The target was the PHLOEM PROTEIN 2-LIKE A9-like protein from Cyperoideae.

Target sequence: MSTSSSPSPHYKGSTQPNAEQHVHEKEGTVVIKPLALDIIWGKDSRYWHLDAEKNIAELVQVSWLEVNGSLGMKHLKPGTRYKLEFKVMLKPDAFGWNNSPVYIMVKPGKNSNYIWKNTDLSKIKEEQKSSTFTIPSGSFLEFAMTSSSDDDKLTFGLFEIWARKWKGGLVIKEVVISEVQ

Starting minibinder sequence: DAAMDREIASMTTAQLIQSMEQGIDRLHELIGEEGADPGNPELMNQVMKLFVRVRKLQGELERRQ

A model of the two together, with the target as the first chain:
């Protein structure tokens, strides 16, 4: 039986052909549900539970946390400022987050720079576990698209790929992209 | 980057694995266990460039399977 314990950075994502069905837009707000995200190791139930009925992604455990997403220009007004928020929850048995902040990134167009924030999930109070909260905490990831080309897109992600330790119990509910005043 | 793609294509499988492990080690050093300031653009550009390289190394290993 396999005895390999060495993690490989190569792995398959969770992308599905019908991802657009899980993107909902109303009045300048876009909600992206987890089945529209590309979650590395996401189709392997040892690491993630992707619940299609609840449309949530539940992290069982990984050492390489990588969640990617994108949003085409049909959902975005050029020159408008937006914010991006992950709506998440920590299960009561969440583990591995001490001193391993997660990083959230946006790249607002193929020719843009990356914009980063982080959040230390270990700072979430015990009484707030099992409640939905927003990351990044304390401030928003704000951006404007740098191109008006119809074939450009917003790229974004959630990462913890460098601490080399197992972590789990994070639940991703949705990503919200909304206009800033 | 075409130059990086040509470099990676010329590596042996053993070199790819070693380079990938070295890249992951370096990502850990740059960010550290306590995290690094995400508002430091020089550091985060270094992190992103290295992450892209690691992903390209992984892609070449996959292609050879």
């Amino acid at each position: 039986m396999s005895t390999s314990s060495s993690p490989s950075p190569h792995y398959k994502g969770s992308t599905q052909p019908n991802a657009e069905q899980h993107v909902h837009e109303k009045e300048g707000t876009v909600v992206i549900k987890p089945l529209a995200l590309d979650i590395i190791w996401g189709k392997d139930s040892r690491y993630w539970h992707l619940d299609a009925e609840k449309n949530i992604a539940e992290l069982v455990q990984v050492s390489w946390l990588e969640v990617n997403g994108s949003l085409g220009m049909k959902h975005l007004k050029p020159g408008t400022r937006y914010k991006l928020e992950f709506k998440v929850m920590l299960k009561p048995d969440a583990f591995g987050w001490n001193n391993s902040p997660v990083y959230i990134m946006v790249k607002p167009g193929k020719n843009s720079n990356y914009i980063w924030k982080n959040t230390d999930l270990s700072k979430i109070k015990e009484e707030q576990k099992s409640s939905t909260f927003t990351i990044p905490s304390g401030s928003f990831l704000e951006f404007a698209m740098t191109s008006s080309s119809d074939d450009d897109k917003l790229t974004f992600g959630l990462f913890e790929i460098w601490a080399r330790k197992w972590k789990g119990g994070l639940v991703i509910k949705e990503v919200v992209i909304s206009e800033v005043q | 980057d075409a130059a990086m793609d040509r470099e990676i294509a010329s590596m042996t499988t053993a070199q790819l694995i070693q380079s990938m492990e070295q890249g992951i080690d370096r990502l850990h050093e740059l960010i550290g266990e306590e995290g690094a300031d995400p508002g430091n653009p020089e550091l985060m550009n270094q992190v992103m460039k290295l992450f892209v390289r690691v992903r390209k190394l992984q892609g070449e290993l996959e292609r050879r399977q």

Nothing was measured at the bench; all structures and effects on binding were computed predictions.

The first mutant, bearing Arg55 to Tyr in the binder's third helix, was predicted to hold the target less well than the starting design, which served as the reference. Arg55 had formed a salt bridge with target Glu66, something a neutral tyrosine cannot do. That loss was a plausible cause, although the mutant could not be placed reliably on the target. Arg55 stayed.

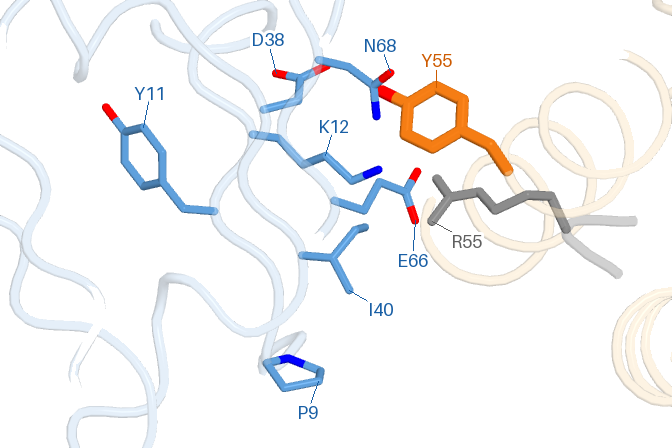
Arg55 to Tyr near target Tyr11, Ile40 and Glu66, with the old side chain in gray, the new one in orange and target residues in blue. Only one of the repeated predictions is pictured each time, with dashes for its possible hydrogen bonds; a bond that most other predictions lack is treated as absent in the text.

With Glu34 to Val and Ala36 to Lys, both in helix 2, predicted binding improved over the reference. Glu34 had only grazed target Asn99 and Pro101, whereas Val34 rested against target Trp116. The backbone hydrogen bond from Ala36 to target Tyr103 disappeared, and Lys36 found no lasting partner. The binder also shifted, so that its Pro38 left target Tyr103, Lys117 and Asn118 while its Met44 and Met48 reached target Met105. Better nonpolar packing may have helped, but neither swap could be credited alone. This mutant became the reference.

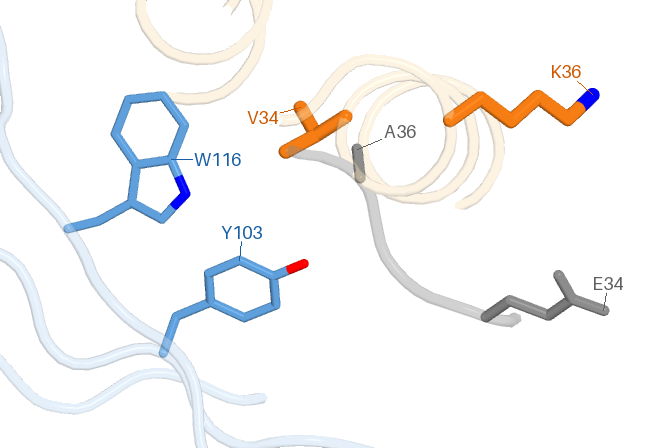
Glu34 to Val and Ala36 to Lys near target Tyr103 and Trp116, with the old binder superimposed on the new pose.

Adding Val34 to Phe and Gln58 to Phe was expected to make binding far weaker. Val34 had lain against target Trp116, and Gln58, in helix 3, against target Tyr11 and Trp64. Two bulky rings may have crowded these aromatic neighbours, but there was no trustworthy model of the complex to show it. Neither swap was kept.

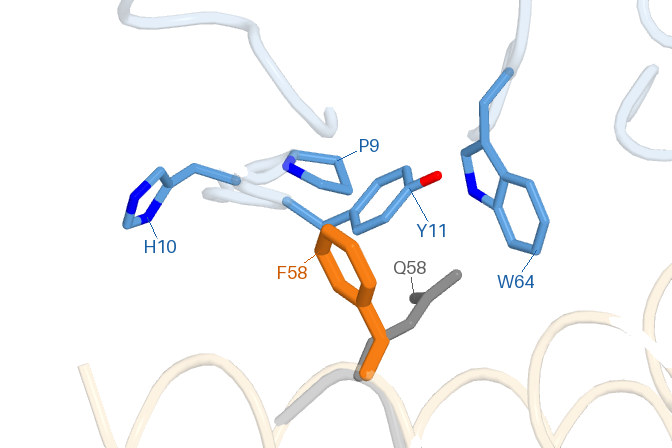
Gln58 to Phe, overlaid on the earlier design's pose, near target Pro9, His10, Tyr11 and Trp64.

The next mutant combined Met48 to Leu with Arg55 to Lys in helix 3, and the computed verdict was strongly destabilizing for binding. Met48 had nestled among target Met105, Tyr114 and Phe159, while Arg55 had touched target Trp64 and paired with Glu66. Both swaps looked conservative, yet leucine branches where methionine is slender, and lysine lacks arginine's broad guanidinium group. Either difference could have mattered, and the mutant's placement was too uncertain to say which. The reference stood.

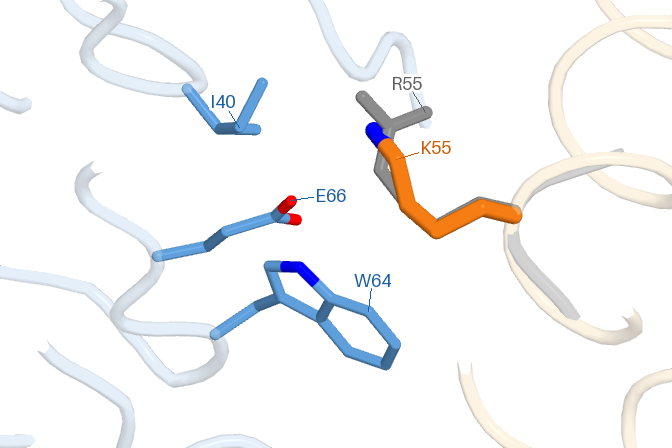
Arg55 to Lys, overlaid on the earlier design's pose, near target Ile40, Trp64 and Glu66.

The binder bearing Ile31 to Val and Gln58 to Asp was predicted to stick less well than the reference. Ile31, in helix 2, had contacted target Tyr103 and Trp162, and Gln58 had met target Tyr11 and Trp64. Both replacements were shorter, and aspartate brought a charge to an aromatic neighbourhood. Without a dependable bound structure, these remained only possible explanations, and the pair was dropped.

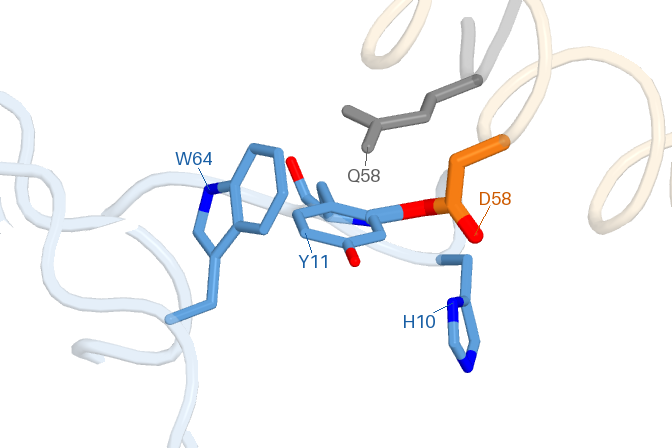
Gln58 to Asp beside target His10, Tyr11 and Trp64.

With Val47 to Ile and Met48 to Phe, modelled binding deteriorated sharply. These neighbours in helix 3 had covered a hydrophobic stretch of the target, Val47 at Trp162 and Met48 at Met105, Tyr114 and Phe159. The swaps preserved nonpolar character while adding bulk, which suggested limited room there, though no convincing arrangement emerged for the mutant. Both original residues stayed.

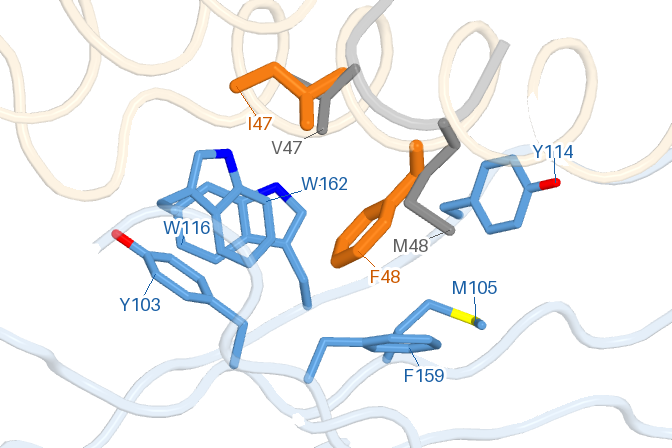
Val47 to Ile and Met48 to Phe among target Met105, Tyr114, Phe159 and Trp162.

Introducing Val54 to Gly and Arg55 to Gln was expected to weaken binding greatly. Both original side chains had leaned on target Trp64, with Arg55 also bridging to target Glu66. Glycine removes a packing surface and tends to loosen a helix, and glutamine gives up the positive charge. The mutant's position was unresolved, so the two effects could not be separated. The reference was unchanged.

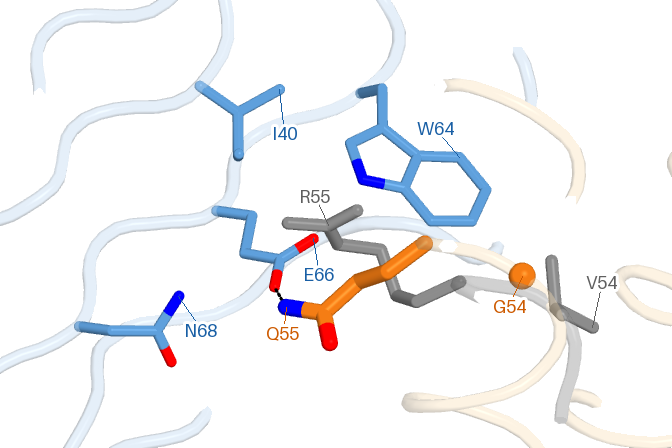
Val54 to Gly and Arg55 to Gln near target Ile40, Trp64, Glu66 and Asn68.

For the single swap Phe51 to Arg, in helix 3, the predicted effect on binding was strongly stabilizing. Phe51 had sat against target Trp64, Glu66, Phe159 and Ile161, offering no countercharge to the acid. Arg51 kept the last three contacts and added a salt bridge to Glu66. Nearby, binder Leu27 gained target Trp64 and Ile161, while binder Ile24 lost Trp64. Arginine probably suited this mixed site because its long side chain could pack against the nonpolar residues while its tip met the carboxylate. This mutant became the reference.

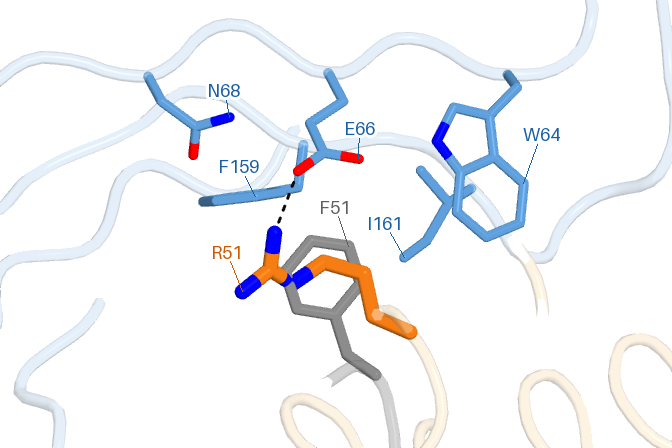
Phe51 to Arg among target Trp64, Glu66, Phe159 and Ile161.

A binder carrying Arg55 to Tyr and Gln58 to Val gripped the target less well than the reference in the prediction. Tyr55 lay against target Tyr11, Lys12 and Ile40, but gave up arginine's contact with Trp64 and its salt bridge to Glu66. Val58 merely brushed target Trp41, where glutamine had rested on Tyr11. The new ring contacts apparently did not repay these losses, in keeping with the earlier result for Tyr55 alone. Both swaps were discarded.

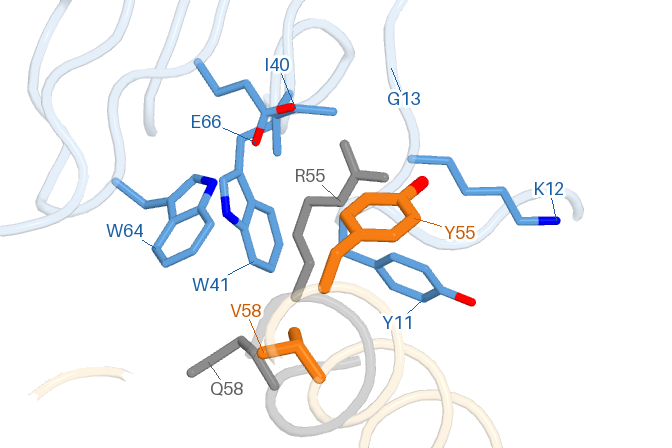
Arg55 to Tyr and Gln58 to Val near target Tyr11, Lys12, Ile40, Trp41 and Glu66.

With Met20 to Arg and Gly35 to Asp in helix 2, computed binding improved. Neither position had held a persistent contact in the reference. Now Arg20 hydrogen bonded to target Ser8, and Asp35 to target Tyr103. Binder Glu21 also gained a salt bridge with target Arg164 and binder His28 settled against target Trp162, although binder Met44 lost Tyr103. The added polar contacts offered a reasonable explanation, without singling out either swap. Both were carried into the new reference.

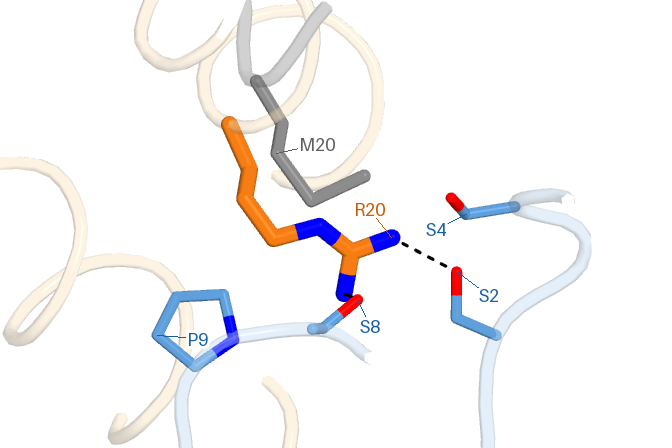
Met20 to Arg near target Ser2, Ser4, Ser8 and Pro9.

Adding Val34 to Trp and Arg51 to Lys was predicted to make binding much weaker. Trp34 spread beyond valine's partner, target Trp116, onto Tyr103 and Met105. Lys51 retained arginine's partners, including the salt bridge to target Glu66, and added Trp64. These local contacts did not explain the drop. Elsewhere, binder His28 and Val47 lost target Trp162 as binder Ile24 and Leu27 picked it up, so a less favorable seating around that ring was one possibility. Val34 and Arg51 were retained.

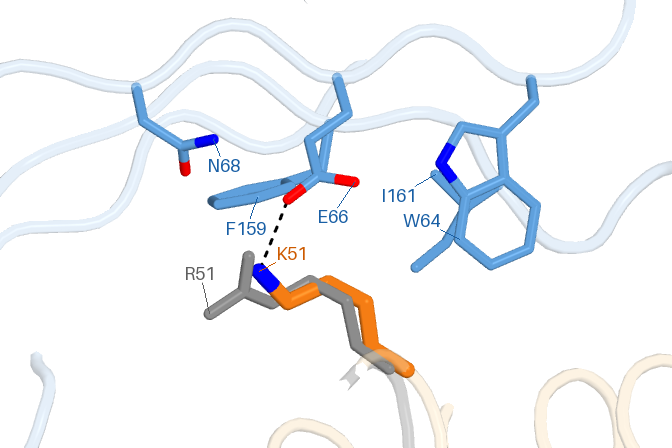
Arg51 to Lys among target Trp64, Glu66, Phe159 and Ile161.

Another mutant changed Ile24 to Tyr in helix 2, and was computed to destabilize binding. Tyrosine touched the same target residues as isoleucine, Trp64 and Arg164, but the surrounding polar network suffered. Binder Glu21 lost its backbone hydrogen bond to Arg164, binder Asp25 its salt bridge to that residue, and binder His28 its hydrogen bond to the target's Trp162 backbone. Binder Arg20 also ended up near the similarly charged Arg164. The larger ring seemed to disturb its neighbours, and Ile24 stayed.

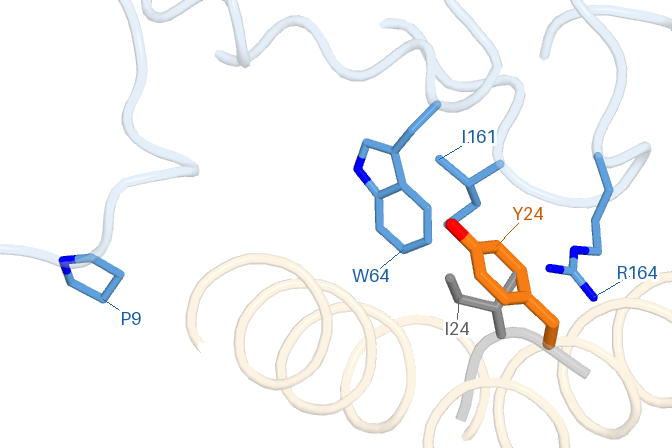
Ile24 to Tyr near target Pro9, Trp64, Ile161 and Arg164.

The binder bearing Leu27 to Met was predicted to stick about as well as the reference. From helix 2, methionine maintained leucine's contacts with target Trp64 and Ile161 and also reached Trp162. One medium-sized nonpolar side chain apparently served as well as the other, the extra contact bringing no clear benefit. The reference kept Leu27.

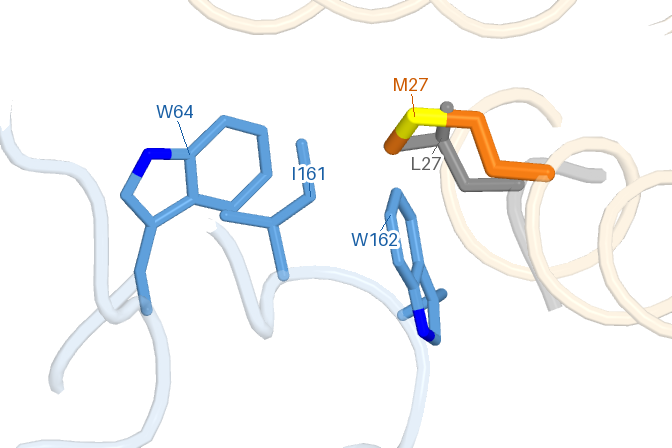
Leu27 to Met beside target Trp64, Ile161 and Trp162.

With Arg51 to Tyr, predicted binding declined against the reference. Tyr51 still contacted target Glu66, Phe159 and Ile161 and added Trp64, but a hydrogen bond replaced the salt bridge to Glu66, and binder Leu27 lost target Ile161. Taken with the phenylalanine comparison, this suggested that arginine's combination of charge and shape fitted the site better than a neutral ring. Arg51 remained.

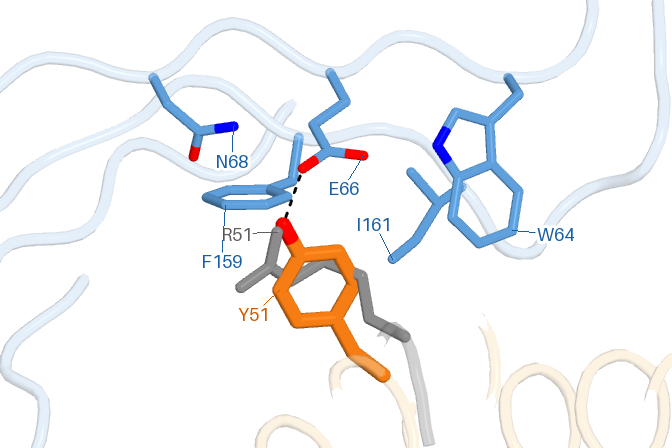
Arg51 to Tyr among target Trp64, Glu66, Phe159 and Ile161.

Introducing Pro41 to Ala was expected to leave binding essentially unchanged. Both residues touched target Asn113 from the beginning of helix 3, so that contact did not seem to need the proline ring. A new hydrogen bond from binder Glu62 to the backbone of target His10 made no evident difference, and the swap was not adopted.

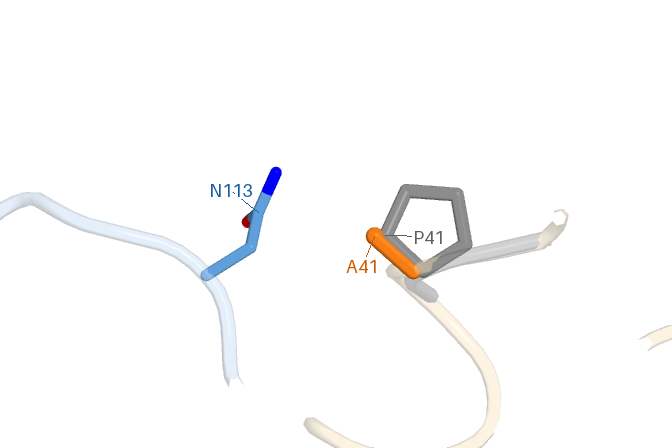
Pro41 to Ala beside target Asn113.

For Met4 to Glu, in helix 1, the modelled verdict was neutral for binding. Neither side chain engaged the target in any sustained way, which presumably explained why exchanging a nonpolar residue for an acid mattered so little. Met4 was kept.

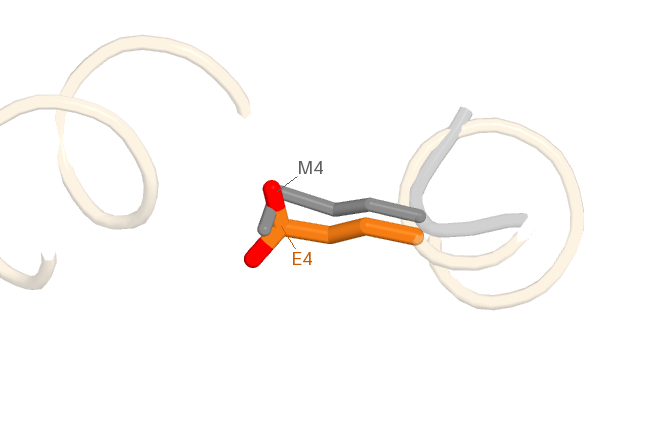
Met4 to Glu, with no target residue near enough to be drawn.

The best design overall carried Met20 to Arg, Glu34 to Val, Gly35 to Asp, Ala36 to Lys and Phe51 to Arg. It was predicted to bind far better than the starting design, with a confidently modelled interface.

Final sequence: DAAMDREIASMTTAQLIQSREQGIDRLHELIGEVDKDPGNPELMNQVMKLRVRVRKLQGELERRQ

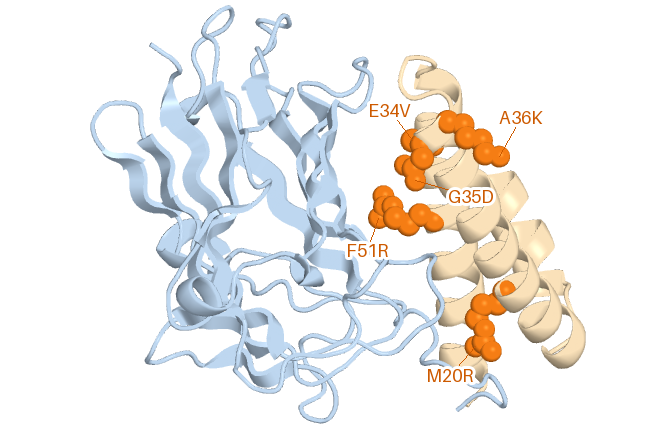
The whole final complex, with the target in pale blue, the binder in pale orange and the side chains that differ from the start as orange spheres.

Taken together, the predictions favored a binder that laid helices 2 and 3 across the target's aromatic surface while pairing with its charges. The clearest preference was for arginine at binder positions 51 and 55, both bridging to target Glu66. Around them, the favored packing came from moderately sized nonpolar side chains: binder Ile24, Leu27 (or methionine) and Val54 on target Trp64, binder Ile31 and Val47 on target Trp162, binder Val34 on target Trp116, and binder Met44 and Met48 on target Met105 and Tyr114. Polar groups completed the interface, with binder Glu21 and Asp25 at target Arg164, binder His28 at the target's Trp162 backbone, binder Arg20 and Asp35 at target Ser8 and Tyr103 respectively, and binder Gln58 and Glu62 along the target loop from Pro9 to Tyr11.

The predictions argued against tyrosine at binder positions 24, 51 and 55, and against phenylalanine at 51. Large rings at 34, 48 or 58, lysine in place of either bridging arginine, and shorter side chains at 31, 54 or 58 also fared poorly, though only paired swaps tested them. Extra contacts alone did not ensure better predicted binding, particularly when they came at the expense of existing bonds to target Glu66, Trp162 or Arg164.